# Reshaping a nanobody against a ReIE-like toxin

An arginine on a helix of the ReIE-like toxin was the landmark of this binding site, placing a positive charge beside a hydrophobic patch. The starting nanobody met it with acidic side chains from CDR2, while CDR1 and CDR3 reached a nearby strand. Every structure and binding outcome described here came from computation, with no experimental measurement behind it.

Target sequence: MKFELNITPGAKKGIAKIRKSGDRGKLKQVEKALTQLAEDPAYPSLHTHRMKPEPRFNNRDDLWISYVRIGPGGERILWSYGEQEGEVKVLDVEYVGRHID

Starting nanobody: EVQLVESGGGLVQAGGSLRLFCAASGFTFGDDNTAWLRQAPGKRREWVALIIEEDFTLYAKSVKDRFTISRDNAKNTVSLQMNSLKPEDTAIYFCAKRLYSSDGSYISWGQGTQVTVSS

The two are predicted to dock like this:
Amino acid sequence: MKFELNITPGAKKGIAKIRKSGDRGKLKQVEKALTQLAEDPAYPSLHTHRMKPEPRFNNRDDLWISYVRIGPGGERILWSYGEQEGEVKVLDVEYVGRHID
Amino acid sequence: EVQLVESGGGLVQAGGSLRLFCAASGFTFGDDNTAWLRQAPGKRREWVALIIEEDFTLYAKSVKDRFTISRDNAKNTVSLQMNSLKPEDTAIYFCAKRLYSSDGSYISWGQGTQVTVSS
Repeated sequence: MKFELNITPGAKKGIAKIRKSGDRGKLKQVEKALTQLAEDPAYPSLHTHRMKPEPRFNNRDDLWISYVRIGPGGERILWSYGEQEGEVKVLDVEYVGRHID
Repeated sequence: EVQLVESGGGLVQAGGSLRLFCAASGFTFGDDNTAWLRQAPGKRREWVALIIEEDFTLYAKSVKDRFTISRDNAKNTVSLQMNSLKPEDTAIYFCAKRLYSSDGSYISWGQGTQVTVSS
């Protein structure tokens, strides 16, 4: 495993929403995707790509999107490379959830 | 003043079990992210398990289904139950918590506890 995941409050809220919905299958898919992300952000099933800046995320240009499941209605993981803390490499996971218009 | 202290390490034969504990002083774990990491001789520190919320847990593939992270808020501890131990699980195990402040966040961790698995 290459990275520790920093599950920020925003991402934690999204995971909690899925857990409270009772959809255990989706929660397991999120677990798998986060595990893959921690192993290798370029893992093929994640379909990782850079997010275009948008005002909702303060026009940040350092955000990446990875997918829990490809297809309509699938959850996304928004993240950035975090600062290394000592010997530990970190990914900052900022959002887990569906895309909202 | 925020301190994490790991305990429960020791020598065990392959196939055996150990339970590690992480005690906190100066703060309460609550529902915050808490992780176990480990560092084997000559290797980088690696992530082992993470618990967030009441029962959302993540495990590295190498330990999935053998290790269980849990939290006991009444005792203000986080623990790692390690079953079916293998020699490759030999490492110093660290408990870590991410703390947030107005300046951002940082990882707090303890001194570690040695686990040695003999064949």

Residues are numbered sequentially along each chain, without an antibody numbering scheme. Swapped residues always belong to the nanobody, and the partners they touch belong to the toxin.

## Round 1: L50G, R98E

Leu50 in CDR2 grazed the toxin's Ile7. Arg98 in CDR3 lay against Asn6, hydrogen-bonded to it and formed a salt bridge with Glu85. The variant scored below the starting design and could not be placed reliably on the toxin. Putting an acid near Glu85 probably turned attraction into repulsion, although the glycine may also have contributed.

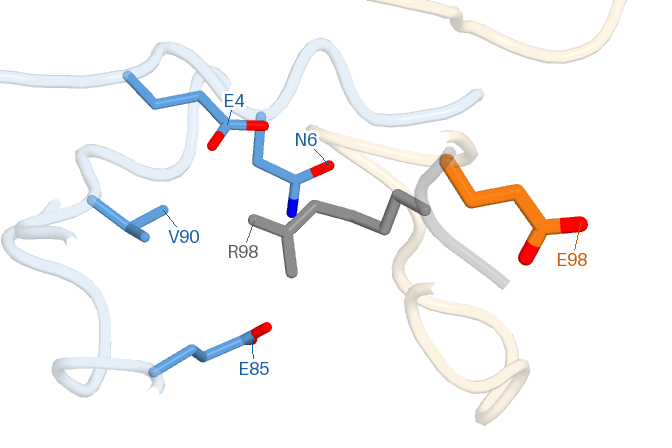
R98E laid onto the earlier pose, with the old side chain gray, the new one orange, and toxin residues Glu4, Asn6, Glu85 and Val90 blue. Throughout, dashed lines are the polar contacts of just the one model drawn; the text goes by what most predictions agree on, which may be fewer bonds.

## Round 2: D32N, E53N, T57Y

Glu53 in CDR2 formed a salt bridge with the toxin's landmark Arg19, while Asp32 in CDR1 brushed Lys12 and Thr57 in CDR2 brushed Glu31. These swaps came out behind in the prediction, with no dependable binding mode. Removing acids near basic toxin residues may have weakened the charge match, but the bulky tyrosine was another suspect.

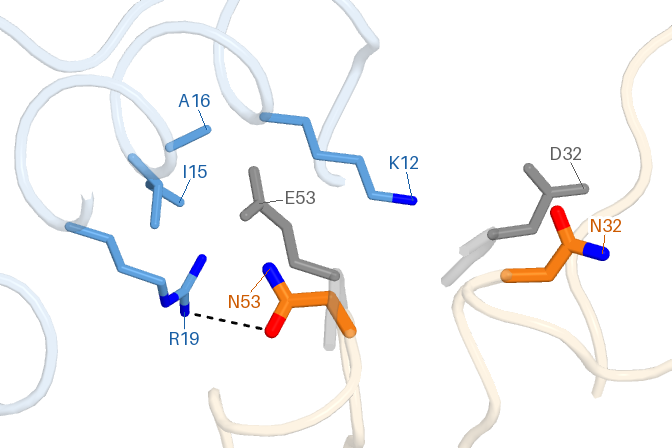
E53N and D32N beside toxin residues Lys12, Ile15, Ala16 and Arg19.

## Round 3: N33G, T57H, Y100I

Asn33 in CDR1 hydrogen-bonded to the backbone of toxin Ile7, and Tyr100 in CDR3 to Asn6. Thr57 only just reached Glu31. The combination scored below the running best, and its placement was uncertain. Neither glycine nor isoleucine can make side-chain hydrogen bonds, so the modelled grip on the strand plausibly suffered.

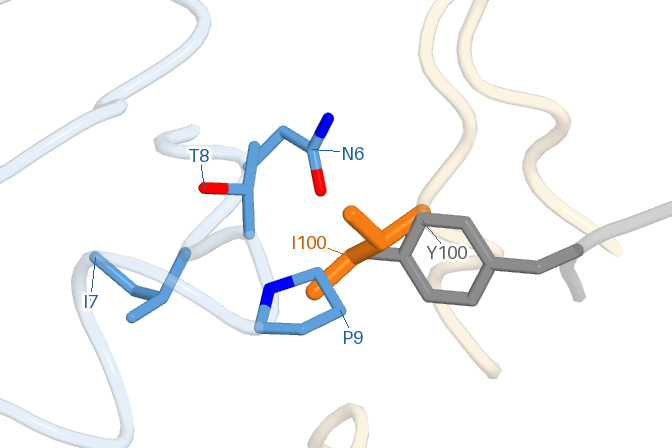
Y100I laid onto the earlier pose, near toxin residues Asn6, Ile7, Thr8 and Pro9.

## Round 4: D31E, N33F, L50V, R98N

Asp31 in CDR1 bonded through its backbone to toxin Lys12. Asn33 and, marginally, Leu50 met Ile7, and Arg98 engaged Asn6 and Glu85. In the prediction this set came out behind. No convincing complex emerged, perhaps because phenylalanine could not supply Asn33's hydrogen bond and asparagine lacked Arg98's charge.

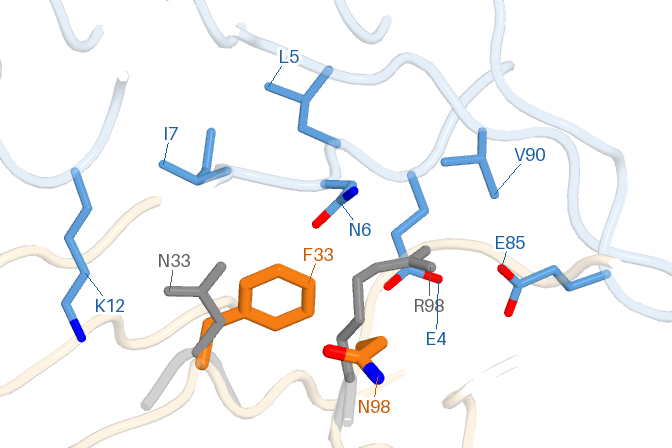
N33F and R98N laid onto the earlier pose, with toxin residues including Asn6, Ile7 and Glu85.

## Round 5: N33F, L58I, Y100L

Leu58 in CDR2 rested against Glu31 and Leu34 on a toxin helix, while Asn33 and Tyr100 bonded to the strand. The starting design scored above this variant, which found no trustworthy pose. Losing polar groups at the strand was a likely cause, though isoleucine's different branching could also have disturbed packing on the helix.

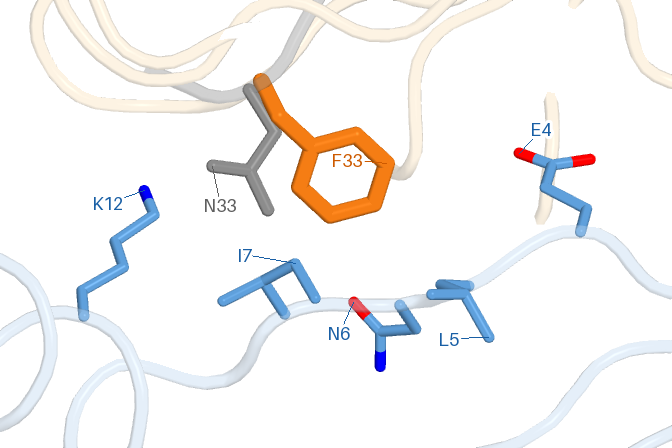
N33F near toxin residues Glu4, Leu5, Asn6, Ile7 and Lys12.

## Round 6: D32P, N33I, Y106F

Asp32 lightly touched toxin Lys12, Asn33 bonded to Ile7, and Tyr106 in CDR3 skimmed Glu85. The swaps came out behind in the prediction and left the docking unresolved. Proline restricts the backbone, so CDR1 may have changed shape as well as losing its asparagine amide.

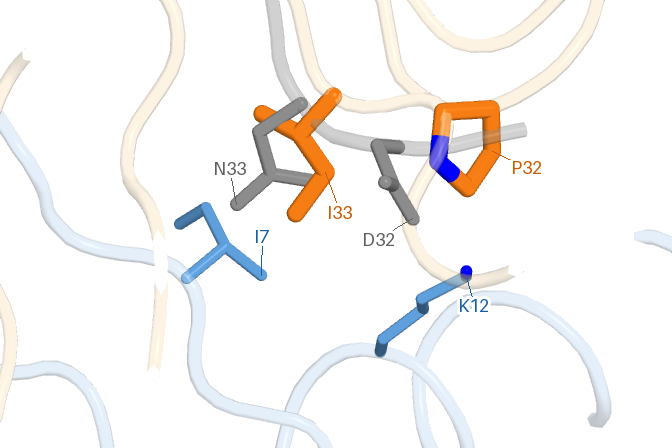
N33I and D32P with toxin residues Ile7 and Lys12.

## Round 7: F29L, N33G, F56L

Phe56 in CDR2 covered the toxin patch formed by Ile15, Leu27, Glu31 and Leu34. Phe29 in CDR1 had no lasting partner, and Asn33 held the Ile7 backbone. This variant scored below the start, with no reliable pose. Replacing Asn33 was the common thread since round 3, which suggested that its amide mattered, although it was never swapped alone.

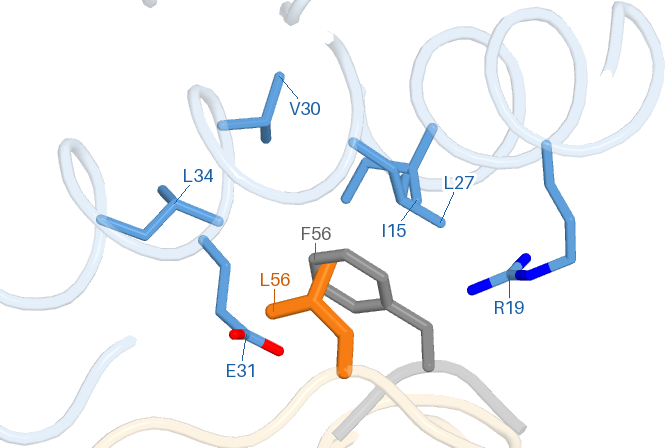
F56L among toxin residues Ile15, Arg19, Leu27, Val30, Glu31 and Leu34.

## Round 8: D55G, I107L

Asp55 in CDR2 formed a salt bridge with toxin Arg19. Ile107 in CDR3 leaned on Glu85 and made a backbone hydrogen bond to it. The pair came out ahead in the prediction and became the running best.

Leu107 kept the Glu85 contacts, whereas Gly55 had no steady partner. In the nanobody framework, Lys61 gained a backbone hydrogen bond to toxin Glu39, and Lys64 lost its salt bridge to Glu31. Glycine may have relaxed the CDR2 turn enough to outweigh the lost charge, but its effect could not be separated from the leucine's.

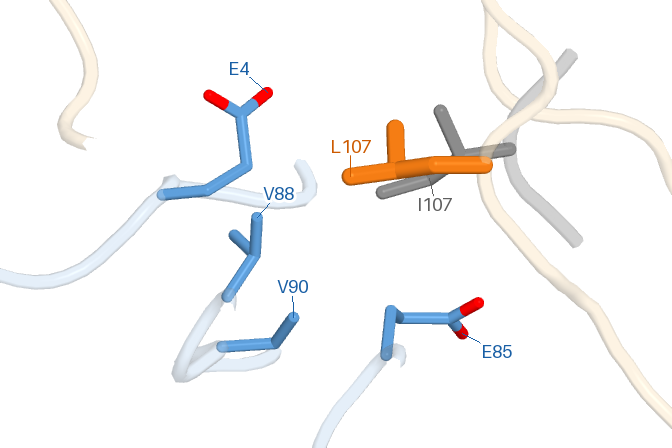
I107L beside toxin residues Glu4, Glu85, Val88 and Val90.

## Round 9: E54R, Y100F, Y106N, L107G

In the running best, Glu54 in CDR2 formed a salt bridge with toxin Arg19. Tyr100 bonded to Asn6, and Leu107 and, faintly, Tyr106 met Glu85. The variant scored below that design and was dropped.

Arg54 lay against Arg19, bringing like charge close to it and to toxin Lys20. Phe100 rested on Thr8 and Pro9 without the Asn6 bond, and positions 106 and 107 lost touch with the toxin. Framework Trp47 and Lys61 also shed contacts. Repulsion and missing hydrogen bonds probably both counted.

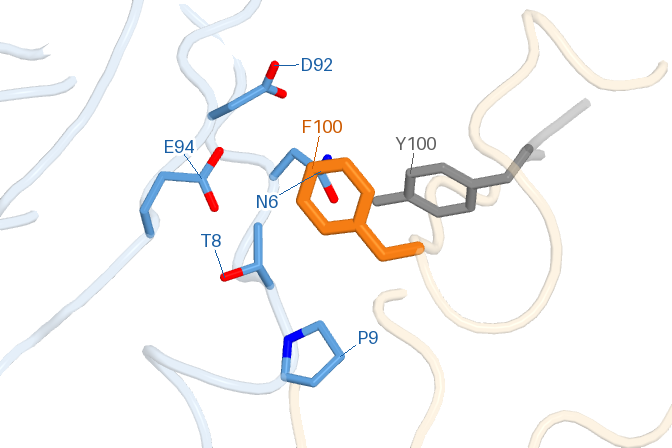
Y100F with the old binder laid onto the new pose, near toxin residues including Asn6, Thr8 and Pro9.

## Round 10: F29S, F56L, S105T

Phe29 had no steady toxin contact, Phe56 occupied the hydrophobic patch, and Ser105 in CDR3 grazed Asn6 and Glu85. Together the swaps scored above the running best and were carried forward.

Leu56 touched Ile15 and Glu31, while Ser29 and Thr105 had no lasting partners. Nanobody Leu50 settled against Ile7, and Ile52 and Glu54 against Lys12, although Trp47 lost contacts with Phe3 and Ala38 and Leu107 lost its backbone bond. A smaller residue at 56 may have let CDR2 sit closer. F56L had also appeared in round 7, but in a different background and without Asn33.

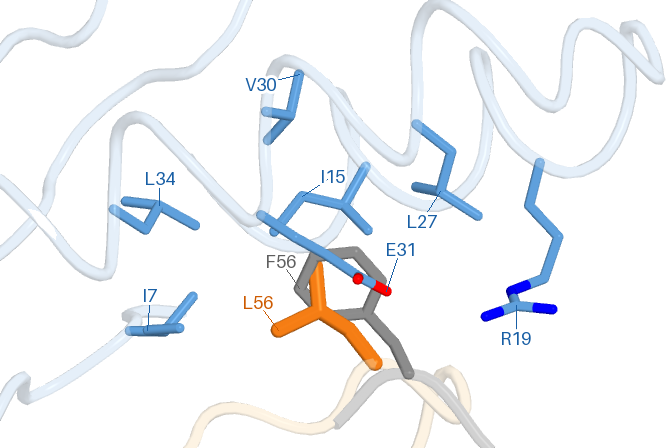
F56L facing toxin residues including Ile15, Leu27, Glu31 and Leu34.

## Round 11: S29F, G55D, Y100F, L107I

Ser29 had no regular partner, Gly55 brushed toxin Arg19, and Leu107 rested on Glu85. Tyr100 now bonded to Asn6 and the Ile7 backbone while lying against Thr8 and Pro9. This set came out far behind in the prediction, with no credible docking. Removing the tyrosine hydroxyl plausibly hurt, but the accompanying returns to starting residues could have shared the blame.

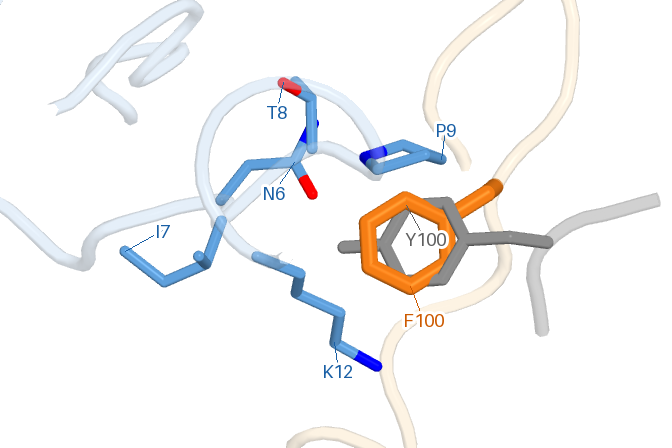
Y100F near toxin residues Asn6, Ile7, Thr8, Pro9 and Lys12.

## Round 12: T34S, Y59I

Thr34 in CDR1 made no stable contact, and Tyr59 in CDR2 only skimmed toxin Thr35. The variant scored below the running best. Ser34 and Ile59 remained just as peripheral. Elsewhere, nanobody Asp32 gained a backbone bond to Lys12, Glu54 lost a salt bridge to that lysine, and framework Arg44 came away from Glu87. Any effect was probably indirect.

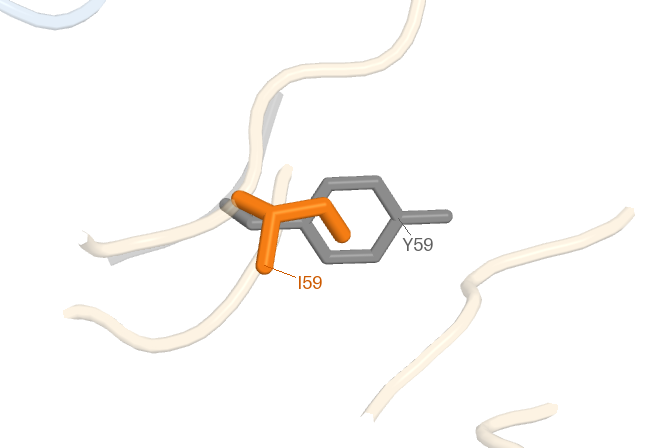
Y59I, with no toxin residue close enough to be drawn.

## Round 13: T34S, Y59I, L99T, Y106S

The previous swaps returned alongside changes to Leu99 and Tyr106 in CDR3, neither of which steadily touched the toxin. This combination came out ahead in the prediction, and all four swaps were kept.

None of the new side chains gained a contact. Framework Trp47 added a backbone-to-backbone hydrogen bond with toxin Met1 and packing against Phe3. Asp31 traded its salt bridge with Lys12 for a backbone bond, while nanobody Leu37 and Arg44 lost packing. Comparison with round 12 pointed to L99T, Y106S or both, perhaps acting through loop shape, since their own contacts offered no explanation.

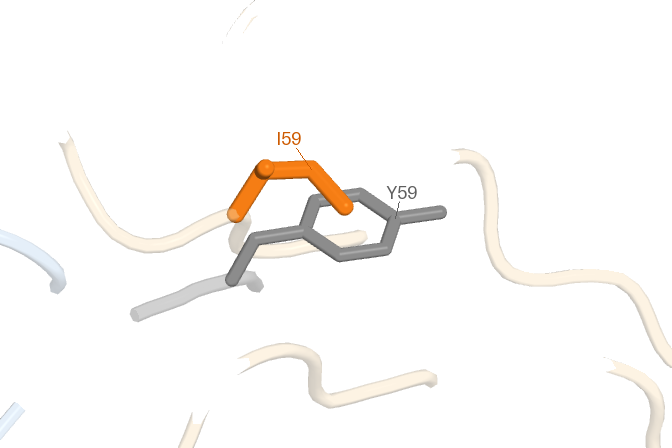
Y59I, shown without toxin residues because none lay near enough.

## Round 14: E54I, R98P

Glu54 lay against toxin Lys12 and made a backbone bond to Arg19. Arg98 formed salt bridges with Glu4 and Glu85 and rested on Asn6. The result scored far below the running best and had no well-defined pose. Proline removed the positive charge and may have distorted CDR3, while isoleucine took an acid away from a basic surface.

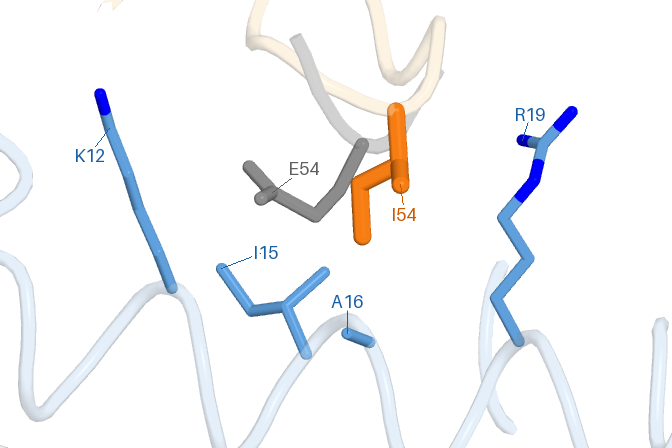
E54I beside toxin residues Lys12, Ile15, Ala16 and Arg19.

## Round 15: G55D, L56F, L107I

Gly55 grazed toxin Arg19, Leu56 sat on Ile15, Glu31 and Leu34, and Leu107 touched Glu4. With the starting residues restored here, the design came out far behind in the prediction.

Asp55 regained its Arg19 salt bridge and Phe56 additionally reached Leu27 and Val30, while Ile107 made only glancing contact. Some framework contacts appeared, but the backbone bonds from Trp47 to toxin Met1 and from Thr57 to Glu31 vanished. Richer local contacts may have come at the expense of the overall fit.

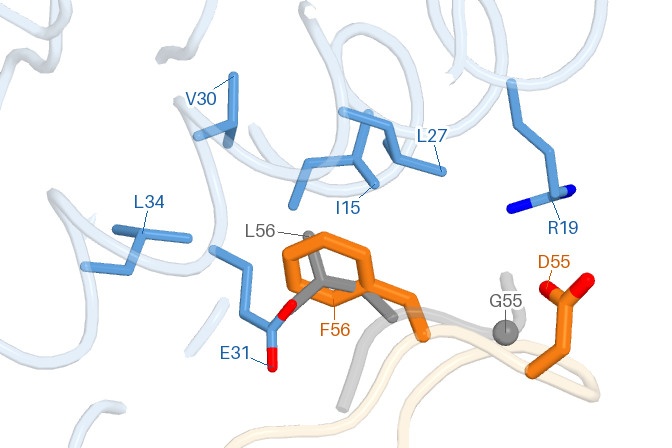
L56F and G55D with toxin residues Ile15, Arg19, Leu27, Val30, Glu31 and Leu34.

## Round 16: G55D, I59Y, T99L, L107I

Gly55 and Ile59 lightly touched toxin Arg19 and Thr35, respectively. Thr99 had no steady partner, and Leu107 met Glu4. The running best scored far above this variant.

Asp55 again paired with Arg19 and Ile107 leaned on Glu85, while Tyr59 and Leu99 stayed peripheral. Despite gains elsewhere, Trp47 lost its Met1 backbone bond and Leu58 left Glu31. G55D and L107I had also featured in rounds 11 and 15, which implicated the pair without showing which swap mattered.

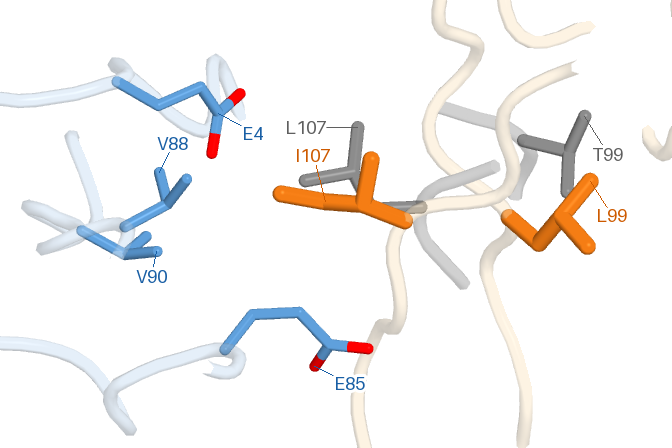
L107I and T99L with toxin residues Glu4, Glu85, Val88 and Val90.

## Round 17: L56I, R98Y

Leu56 nestled against the toxin's helices, and Arg98 bridged Glu4 and Glu85. In the prediction the swaps came out far behind, and the complex could not be modelled with confidence. Tyrosine's lack of positive charge was a likely cause, though isoleucine may also have fitted the patch poorly.

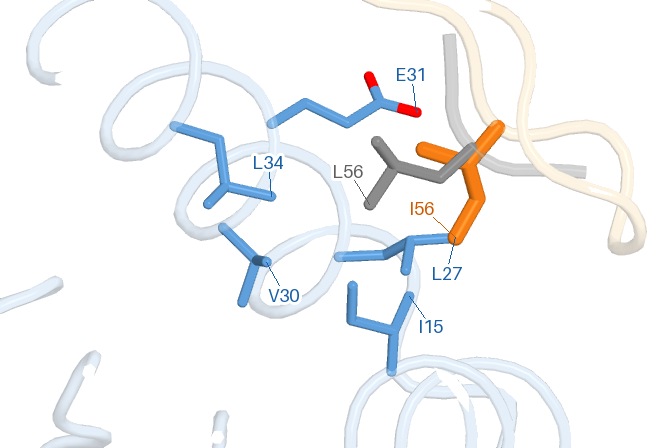
L56I among toxin residues Ile15, Leu27, Val30, Glu31 and Leu34.

## What the predictions favored

The round 13 design was the best overall and scored far above the start, with a confidently predicted interface. It carried F29S, T34S, D55G, F56L, Y59I, L99T, S105T, Y106S and I107L.

Final nanobody: EVQLVESGGGLVQAGGSLRLFCAASGFTSGDDNSAWLRQAPGKRREWVALIIEEGLTLIAKSVKDRFTISRDNAKNTVSLQMNSLKPEDTAIYFCAKRTYSSDGTSLSWGQGTQVTVSS

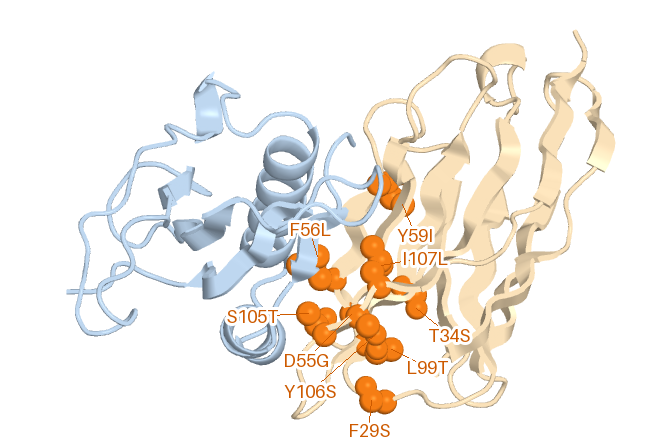
The final complex, with the toxin pale blue, the nanobody pale orange, and side chains that differ from the start as orange spheres.

Along the toxin's strands, the predictions favored polar partners: Asn33 and Tyr100 to hydrogen-bond around Asn6 and Ile7, and a positive Arg98 to pair with Glu4 and Glu85. Against the helices, they favored medium-sized hydrophobic side chains, Leu56 and Leu58, with acidic Glu54 near Lys12 and Arg19. Framework Trp47 and Trp109 supplied aromatic packing around the toxin's N-terminus and Val88.

Because swaps always came in groups, these preferences remained inferences. The predictions favored keeping Gly55 with Leu107, even at the cost of a salt bridge to Arg19. They argued against removing the hydrogen-bonding groups at nanobody positions 33 and 100, losing the positive charge at 98, or pointing another positive charge at the toxin's Arg19.